Biochemist: The target is a chemotaxis protein from Actinomyces, possibly one domain of it: MSLADVLATVESIKQQIEDQLSQIASFKTKTEDSITLVTSELEGDNAGHEQRMLAALSQALDSLGGAESALNASADGCQQVIDL

The starting design is a 93-residue minibinder: DNNDAAGGYMYITVIAIEKLGEDVYEVSVRHSALNKATDADSELSAKRAIVRVDEAEKTAEVEFEDGDVKRFKAKSAAEAKKALVLIALGRFL

Modelled complex:
Amino acid sequence: MSLADVLATVESIKQQIEDQLSQIASFKTKTEDSITLVTSELEGDNAGHEQRMLAALSQALDSLGGAESALNASADGCQQVIDL
Amino acid sequence: DNNDAAGGYMYITVIAIEKLGEDVYEVSVRHSALNKATDADSELSAKRAIVRVDEAEKTAEVEFEDGDVKRFKAKSAAEAKKALVLIALGRFL
Repeated sequence: MSLADVLATVESIKQQIEDQLSQIASFKTKTEDSITLVTSELEGDNAGHEQRMLAALSQALDSLGGAESALNASADGCQQVIDL
Repeated sequence: DNNDAAGGYMYITVIAIEKLGEDVYEVSVRHSALNKATDADSELSAKRAIVRVDEAEKTAEVEFEDGDVKRFKAKSAAEAKKALVLIALGRFL
């Protein structure tokens, strides 16, 4: 693989990361909307299912935040290579 | 209803250059799976190399995990470093 091919590959990986960050932002919004909906339906007696659903949604939001952080770190790495 | 494509995983390539000391750098490529059911990521594979730069000689060396070493001399130390970083990435990617 030539050095030019390596740089092109790194730029492609950075673009993929940016696309994935956009998808994660969308999933975070959908997850937050779901939490809002479930929370509004829990005003009264709580069923065990609803509390487990909230726990799962909260865990999903935390995981999306972790994925977003890892992708941002990788995008920074790609940029360091491009800027060499 | 969240990130369940490919079995709930998002696969990424993580490229990094880390300064370990003066004129010493680590170049790495990590392939990881990100999901909501595990840590921030799950490392599937990783490859690393150490790049050492000699400013006075305008050379650099890269040492791979298997002990292979490549050396390069250029018009500047920065160019030698760049060449070896890219050579390492080309081997890893």

Where do they meet?

Structural biologist: On a largely hydrophobic face of the target's helices. The binder's first strand lies along it, making backbone hydrogen bonds to target Gln20 and Ser74, while its first helix meets both ends of the target chain. All structures and binding effects here are computational predictions, with nothing measured.

Biochemist: Each trial builds on the best design so far, the baseline. What does G90I do?

Structural biologist: Gly90, in the binder's first helix, only grazes target Met1 and Val6. The swap is computed to be strongly unfavorable. No reliable complex emerges, perhaps because a branched side chain cannot fit there.

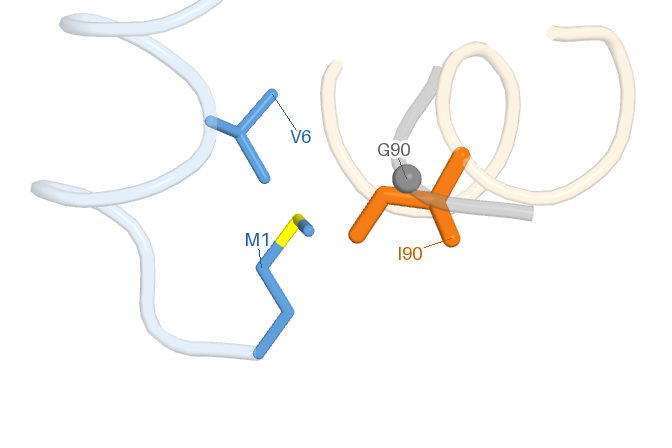
G90I, with the old residue in gray, the new one in orange, and target Met1 and Val6 in blue. In every panel, a dashed line is a polar contact in that particular model; a bond that most other predictions lack is treated as absent in the text.

Biochemist: What about I17K/K36Q?

Structural biologist: Binder Ile17, on the first strand, rests against target Gln80 and Val81, and binder loop residue Lys36 makes a backbone hydrogen bond to target Ser63. The pair gives a poorer predicted binder. Its placement is uncertain; a charge beside Val81 may be costly, but either swap could be responsible.

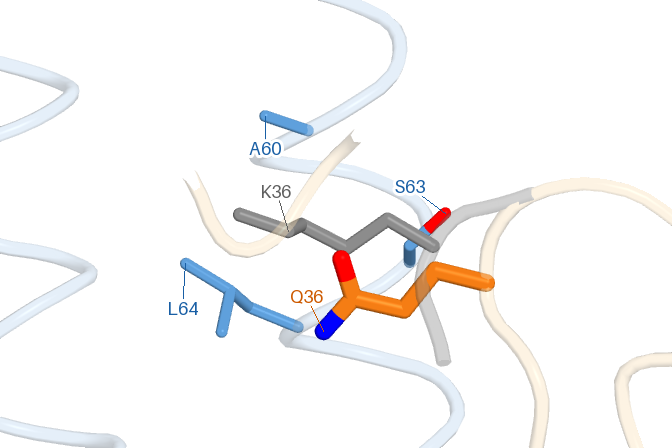
K36Q with target Ala60, Ser63 and Leu64.

Biochemist: And I17L?

Structural biologist: This replaces the same isoleucine beside target Gln80 and Val81. It yields a much better predicted binder and becomes the baseline. Leu17 keeps Gln80 and trades Val81 for target Leu84, so branching farther from the backbone may suit the end of that target helix.

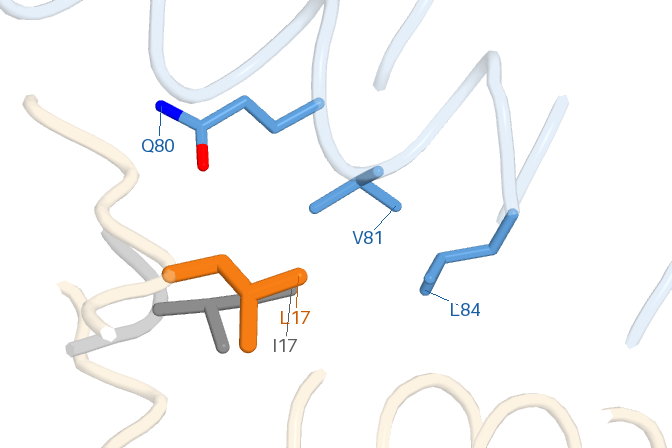
I17L with target Gln80, Val81 and Leu84.

Biochemist: How does E18R/K81V fare?

Structural biologist: On the binder, strand residue Glu18 has no lasting target contact, and helix residue Lys81 just brushes target Leu84. Together the swaps are computed to be highly unfavorable. The binder has no dependable position, and those sparse contacts don't explain why.

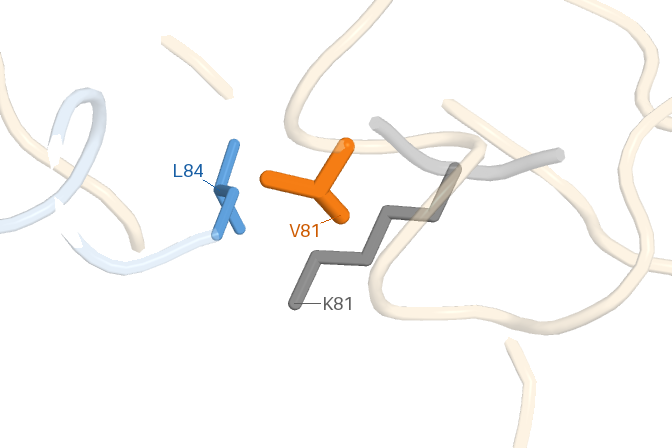
K81V near target Leu84, with the variant superimposed on the earlier pose.

Biochemist: What happens with L89Y?

Structural biologist: Leu89, in the binder's first helix, sits against target Val81. Tyrosine makes a far poorer predicted binder. The model settles on no clear complex, suggesting that a larger ring with a polar hydroxyl fits badly on this aliphatic patch.

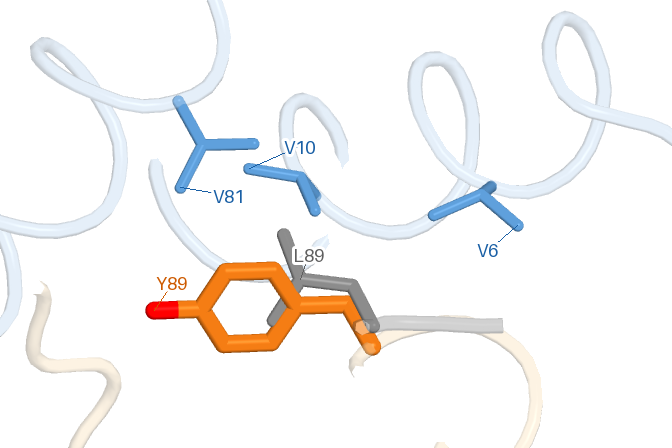
L89Y with target Val6, Val10 and Val81.

Biochemist: And L93W?

Structural biologist: Leu93, the binder's terminal residue, touches target Ile13. This swap is computed to be very unfavorable. New contacts can't be assigned reliably, but the indole may be too bulky.

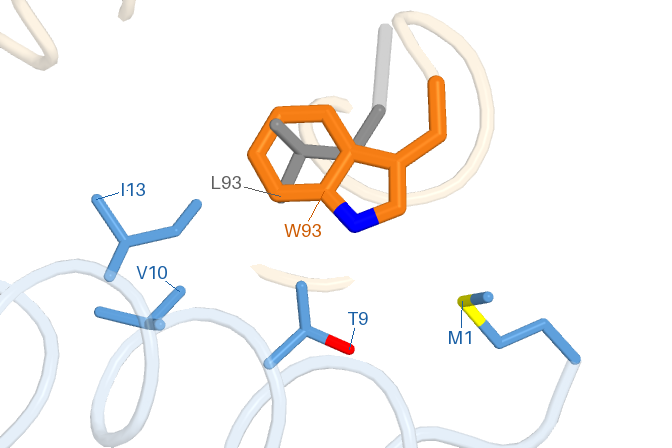
L93W with target Met1, Thr9, Val10 and Ile13.

Biochemist: What does I12Q/L86F do?

Structural biologist: Binder Ile12 meets target Leu71 from the first strand, and binder Leu86 meets target Leu3 and Val6 from the helix. The result is a much poorer predicted binder, with no trustworthy arrangement. Added polarity or added bulk could disturb these hydrophobic contacts; the trial doesn't separate them.

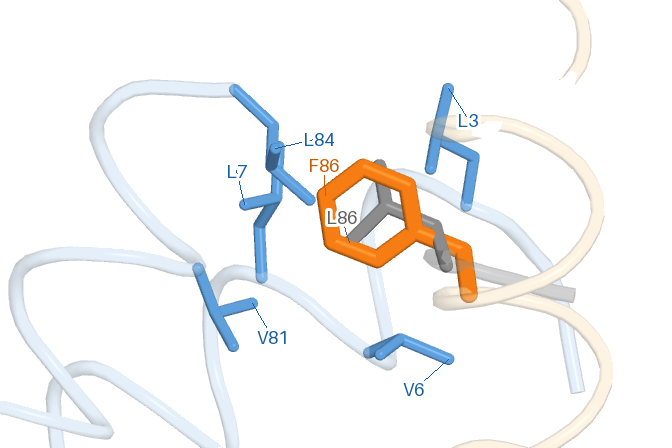
L86F with target Leu3, Val6, Leu7, Val81 and Leu84.

Biochemist: How about S32L/I87T?

Structural biologist: Ser32, on the binder's second strand, has no regular target partner, while Ile87 in its helix skims target Leu3. The pair is computed to be favorable and joins the baseline. Leu32 lightly touches target Ala70, and Thr87 still skims Leu3. Binder Tyr11 picks up a backbone hydrogen bond to target Gln20 as binder Met10 loses its packing there. The strand may settle differently, though neither swap can take the credit alone.

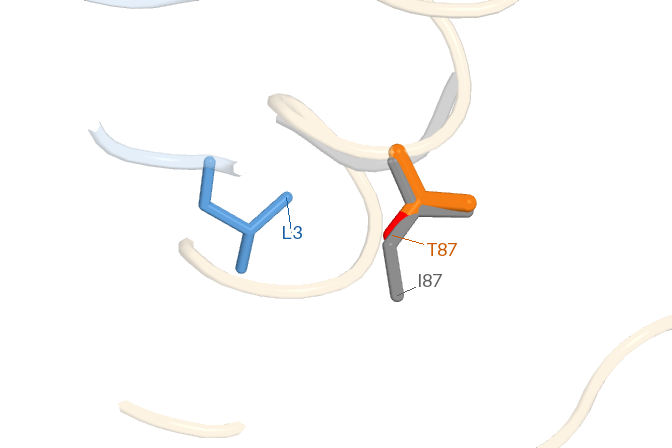
I87T with target Leu3.

Biochemist: What about I15F?

Structural biologist: Ile15, on the binder's first strand, nestles among target Val10, Ile13 and Cys78, with a backbone hydrogen bond to target Ser74. Phenylalanine is computed to be strongly unfavorable. No convincing complex forms, probably because the ring overfills the space between helices.

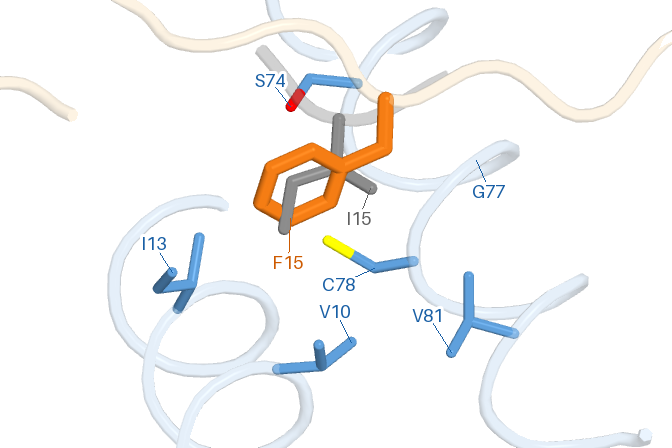
I15F with target Val10, Ile13, Ser74 and Cys78.

Biochemist: And I15Y/V85E?

Structural biologist: That changes the same isoleucine plus binder Val85, a helix residue against target Leu84. This variant is a far poorer predicted binder, and its position is unresolved. Crowding by another ring could suffice, though a charge beside Leu84 may also hurt.

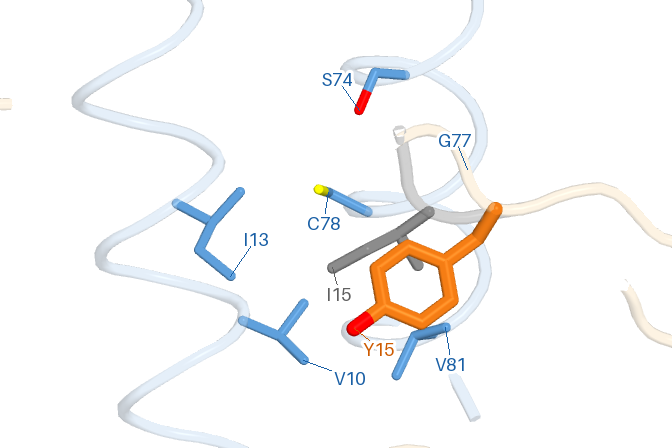
I15Y superimposed on the earlier pose, with target Val10, Ile13, Ser74 and Cys78.

Biochemist: What comes of D39F?

Structural biologist: Asp39, on the binder's third strand, makes no persistent contact with the target. The swap is computed to be highly favorable and is carried forward. Phe39 lies against target Phe27, Ala60 and Leu64, apparently covering a hydrophobic patch that a carboxylate cannot use. Binder Met10 also gains contact with target Gln20 and Gln23, and binder Leu17 with target Val81.

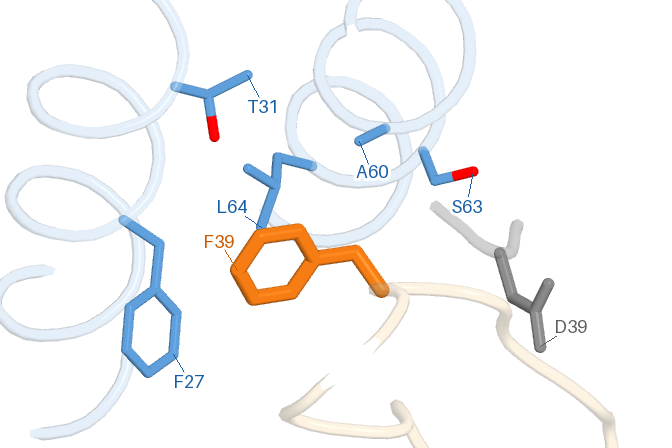
D39F with target Phe27, Ala60 and Leu64, the old binder superimposed on the new pose.

Biochemist: How does Y11I/K81M compare?

Structural biologist: Binder Tyr11 has its backbone bond to target Gln20, and binder Lys81 now leans on target Leu84. Predicted binding is essentially unchanged, so the baseline stays. Ile11 keeps the bond, which needs no particular side chain, while Met81 only grazes Leu84.

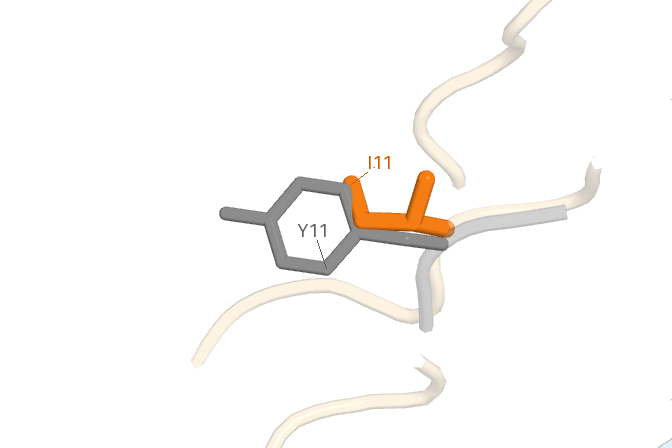
Y11I, with no target residue near enough to draw.

Biochemist: And D41E?

Structural biologist: Asp41, on the binder's third strand, lacks a steady target partner. The swap is computed to be about neutral and isn't kept. Glu41 just reaches target Ala67, presumably too lightly to matter.

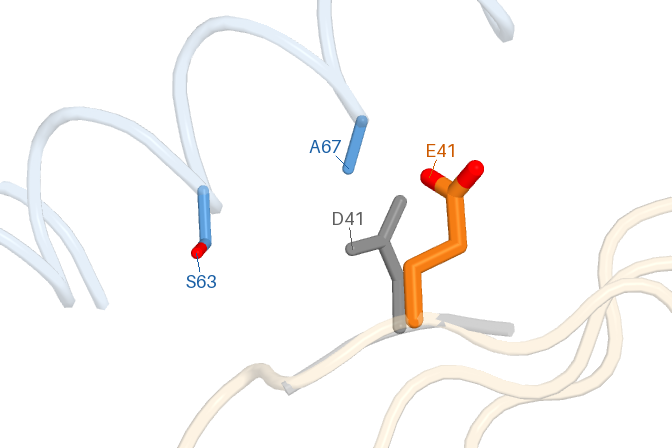
D41E with target Ser63 and Ala67.

Biochemist: What does V14L do?

Structural biologist: Val14, on the binder's first strand, rests on target Ser74. Leucine gives a comparable predicted binder, leaving the baseline in place. Leu14 adds target Ala70, but binder Leu34 loses target Ala67, so the changes may cancel.

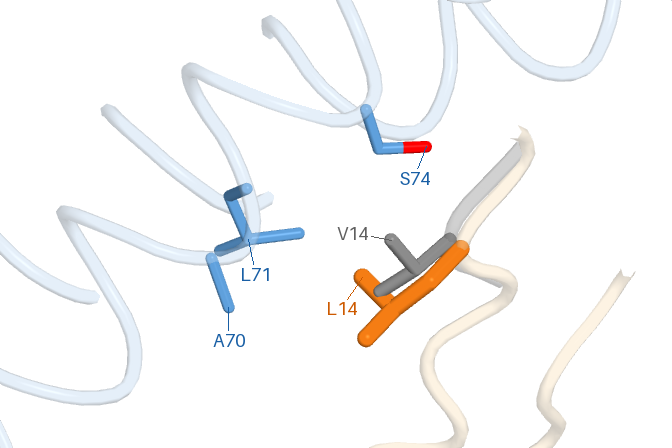
V14L with target Ala70, Leu71 and Ser74.

Biochemist: How about L17F/T87F?

Structural biologist: Binder Leu17 contacts target Gln80, Val81 and Leu84, while binder Thr87 brushes target Leu3. The pair is computed to be roughly neutral and is not adopted. Phe17 retains Gln80 and Leu84, and Phe87 still only brushes Leu3. Both positions may be peripheral enough to accommodate a ring.

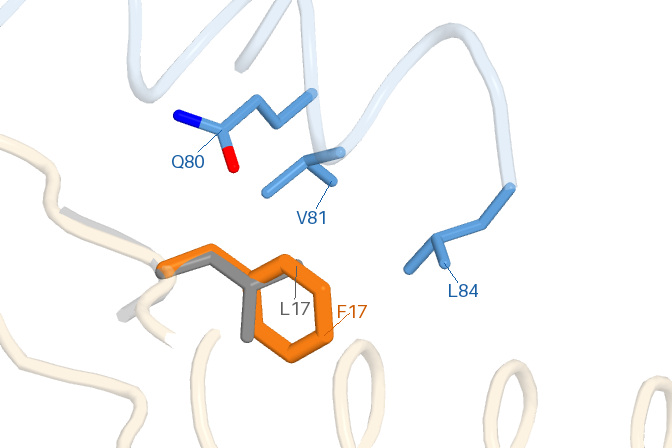
L17F with target Gln80, Val81 and Leu84.

Biochemist: And I15V?

Structural biologist: Binder Ile15 still sits among target Val10, Ile13 and Cys78. With valine, predicted binding is about the same, and the baseline holds. Val15 loses Val10 but keeps the others and the backbone bond to target Ser74. This spot seems to tolerate a little less volume much more readily than a ring.

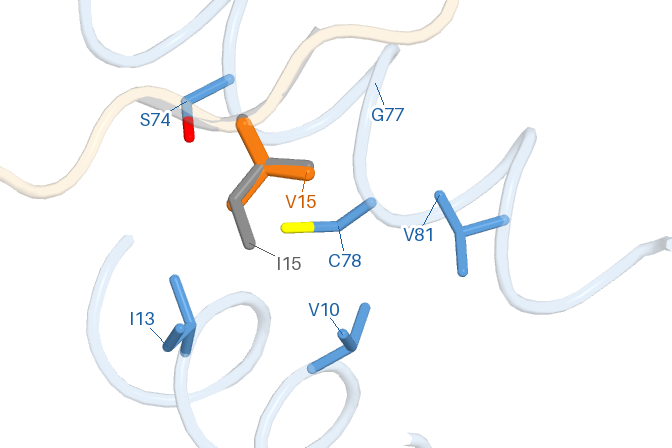
I15V with target Val10, Ile13, Ser74 and Cys78.

Biochemist: Which design ranks best overall?

Structural biologist: The one carrying I17L/S32L/D39F/I87T, a far better predicted binder than the start, with a confidently modelled interface: DNNDAAGGYMYITVIALEKLGEDVYEVSVRHLALNKATFADSELSAKRAIVRVDEAEKTAEVEFEDGDVKRFKAKSAAEAKKALVLTALGRFL

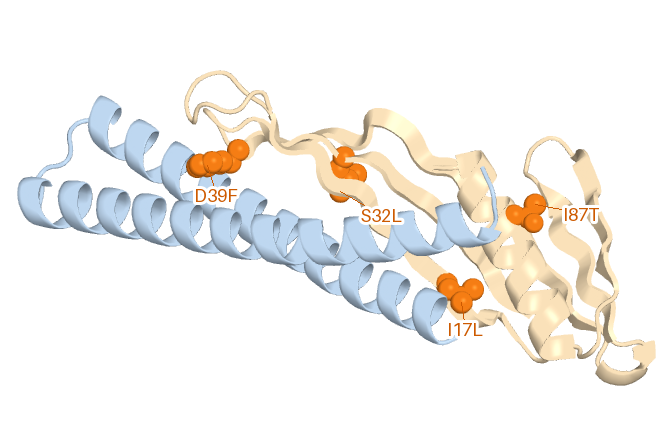
The final complex, with the target pale blue, the binder pale orange, and side chains that differ from the start as orange spheres.

Biochemist: So what does this target want from a binder?

Structural biologist: The predictions favor a strand held by backbone hydrogen bonds to target Gln20 and Ser74, presenting nonpolar side chains at binder Met10, Ile12, Val14 and Ile15. Position 15 suits isoleucine or valine, and position 17 prefers leucine to isoleucine. Phenylalanine at binder position 39 extends the interface onto target Phe27, Ala60 and Leu64. Binder Val85, Leu86, Leu89 and Leu93 supply aliphatic packing, while binder Lys82 hydrogen-bonds to the backbone of target Leu84. The binder's Leu32 and Thr87 are supported only as a pair.

The predictions argue against bulky rings at binder positions 15, 89 and 93, and against isoleucine in place of Gly90. Polar or charged residues at 12, 17 and 85 also look risky, although each appears only alongside another swap.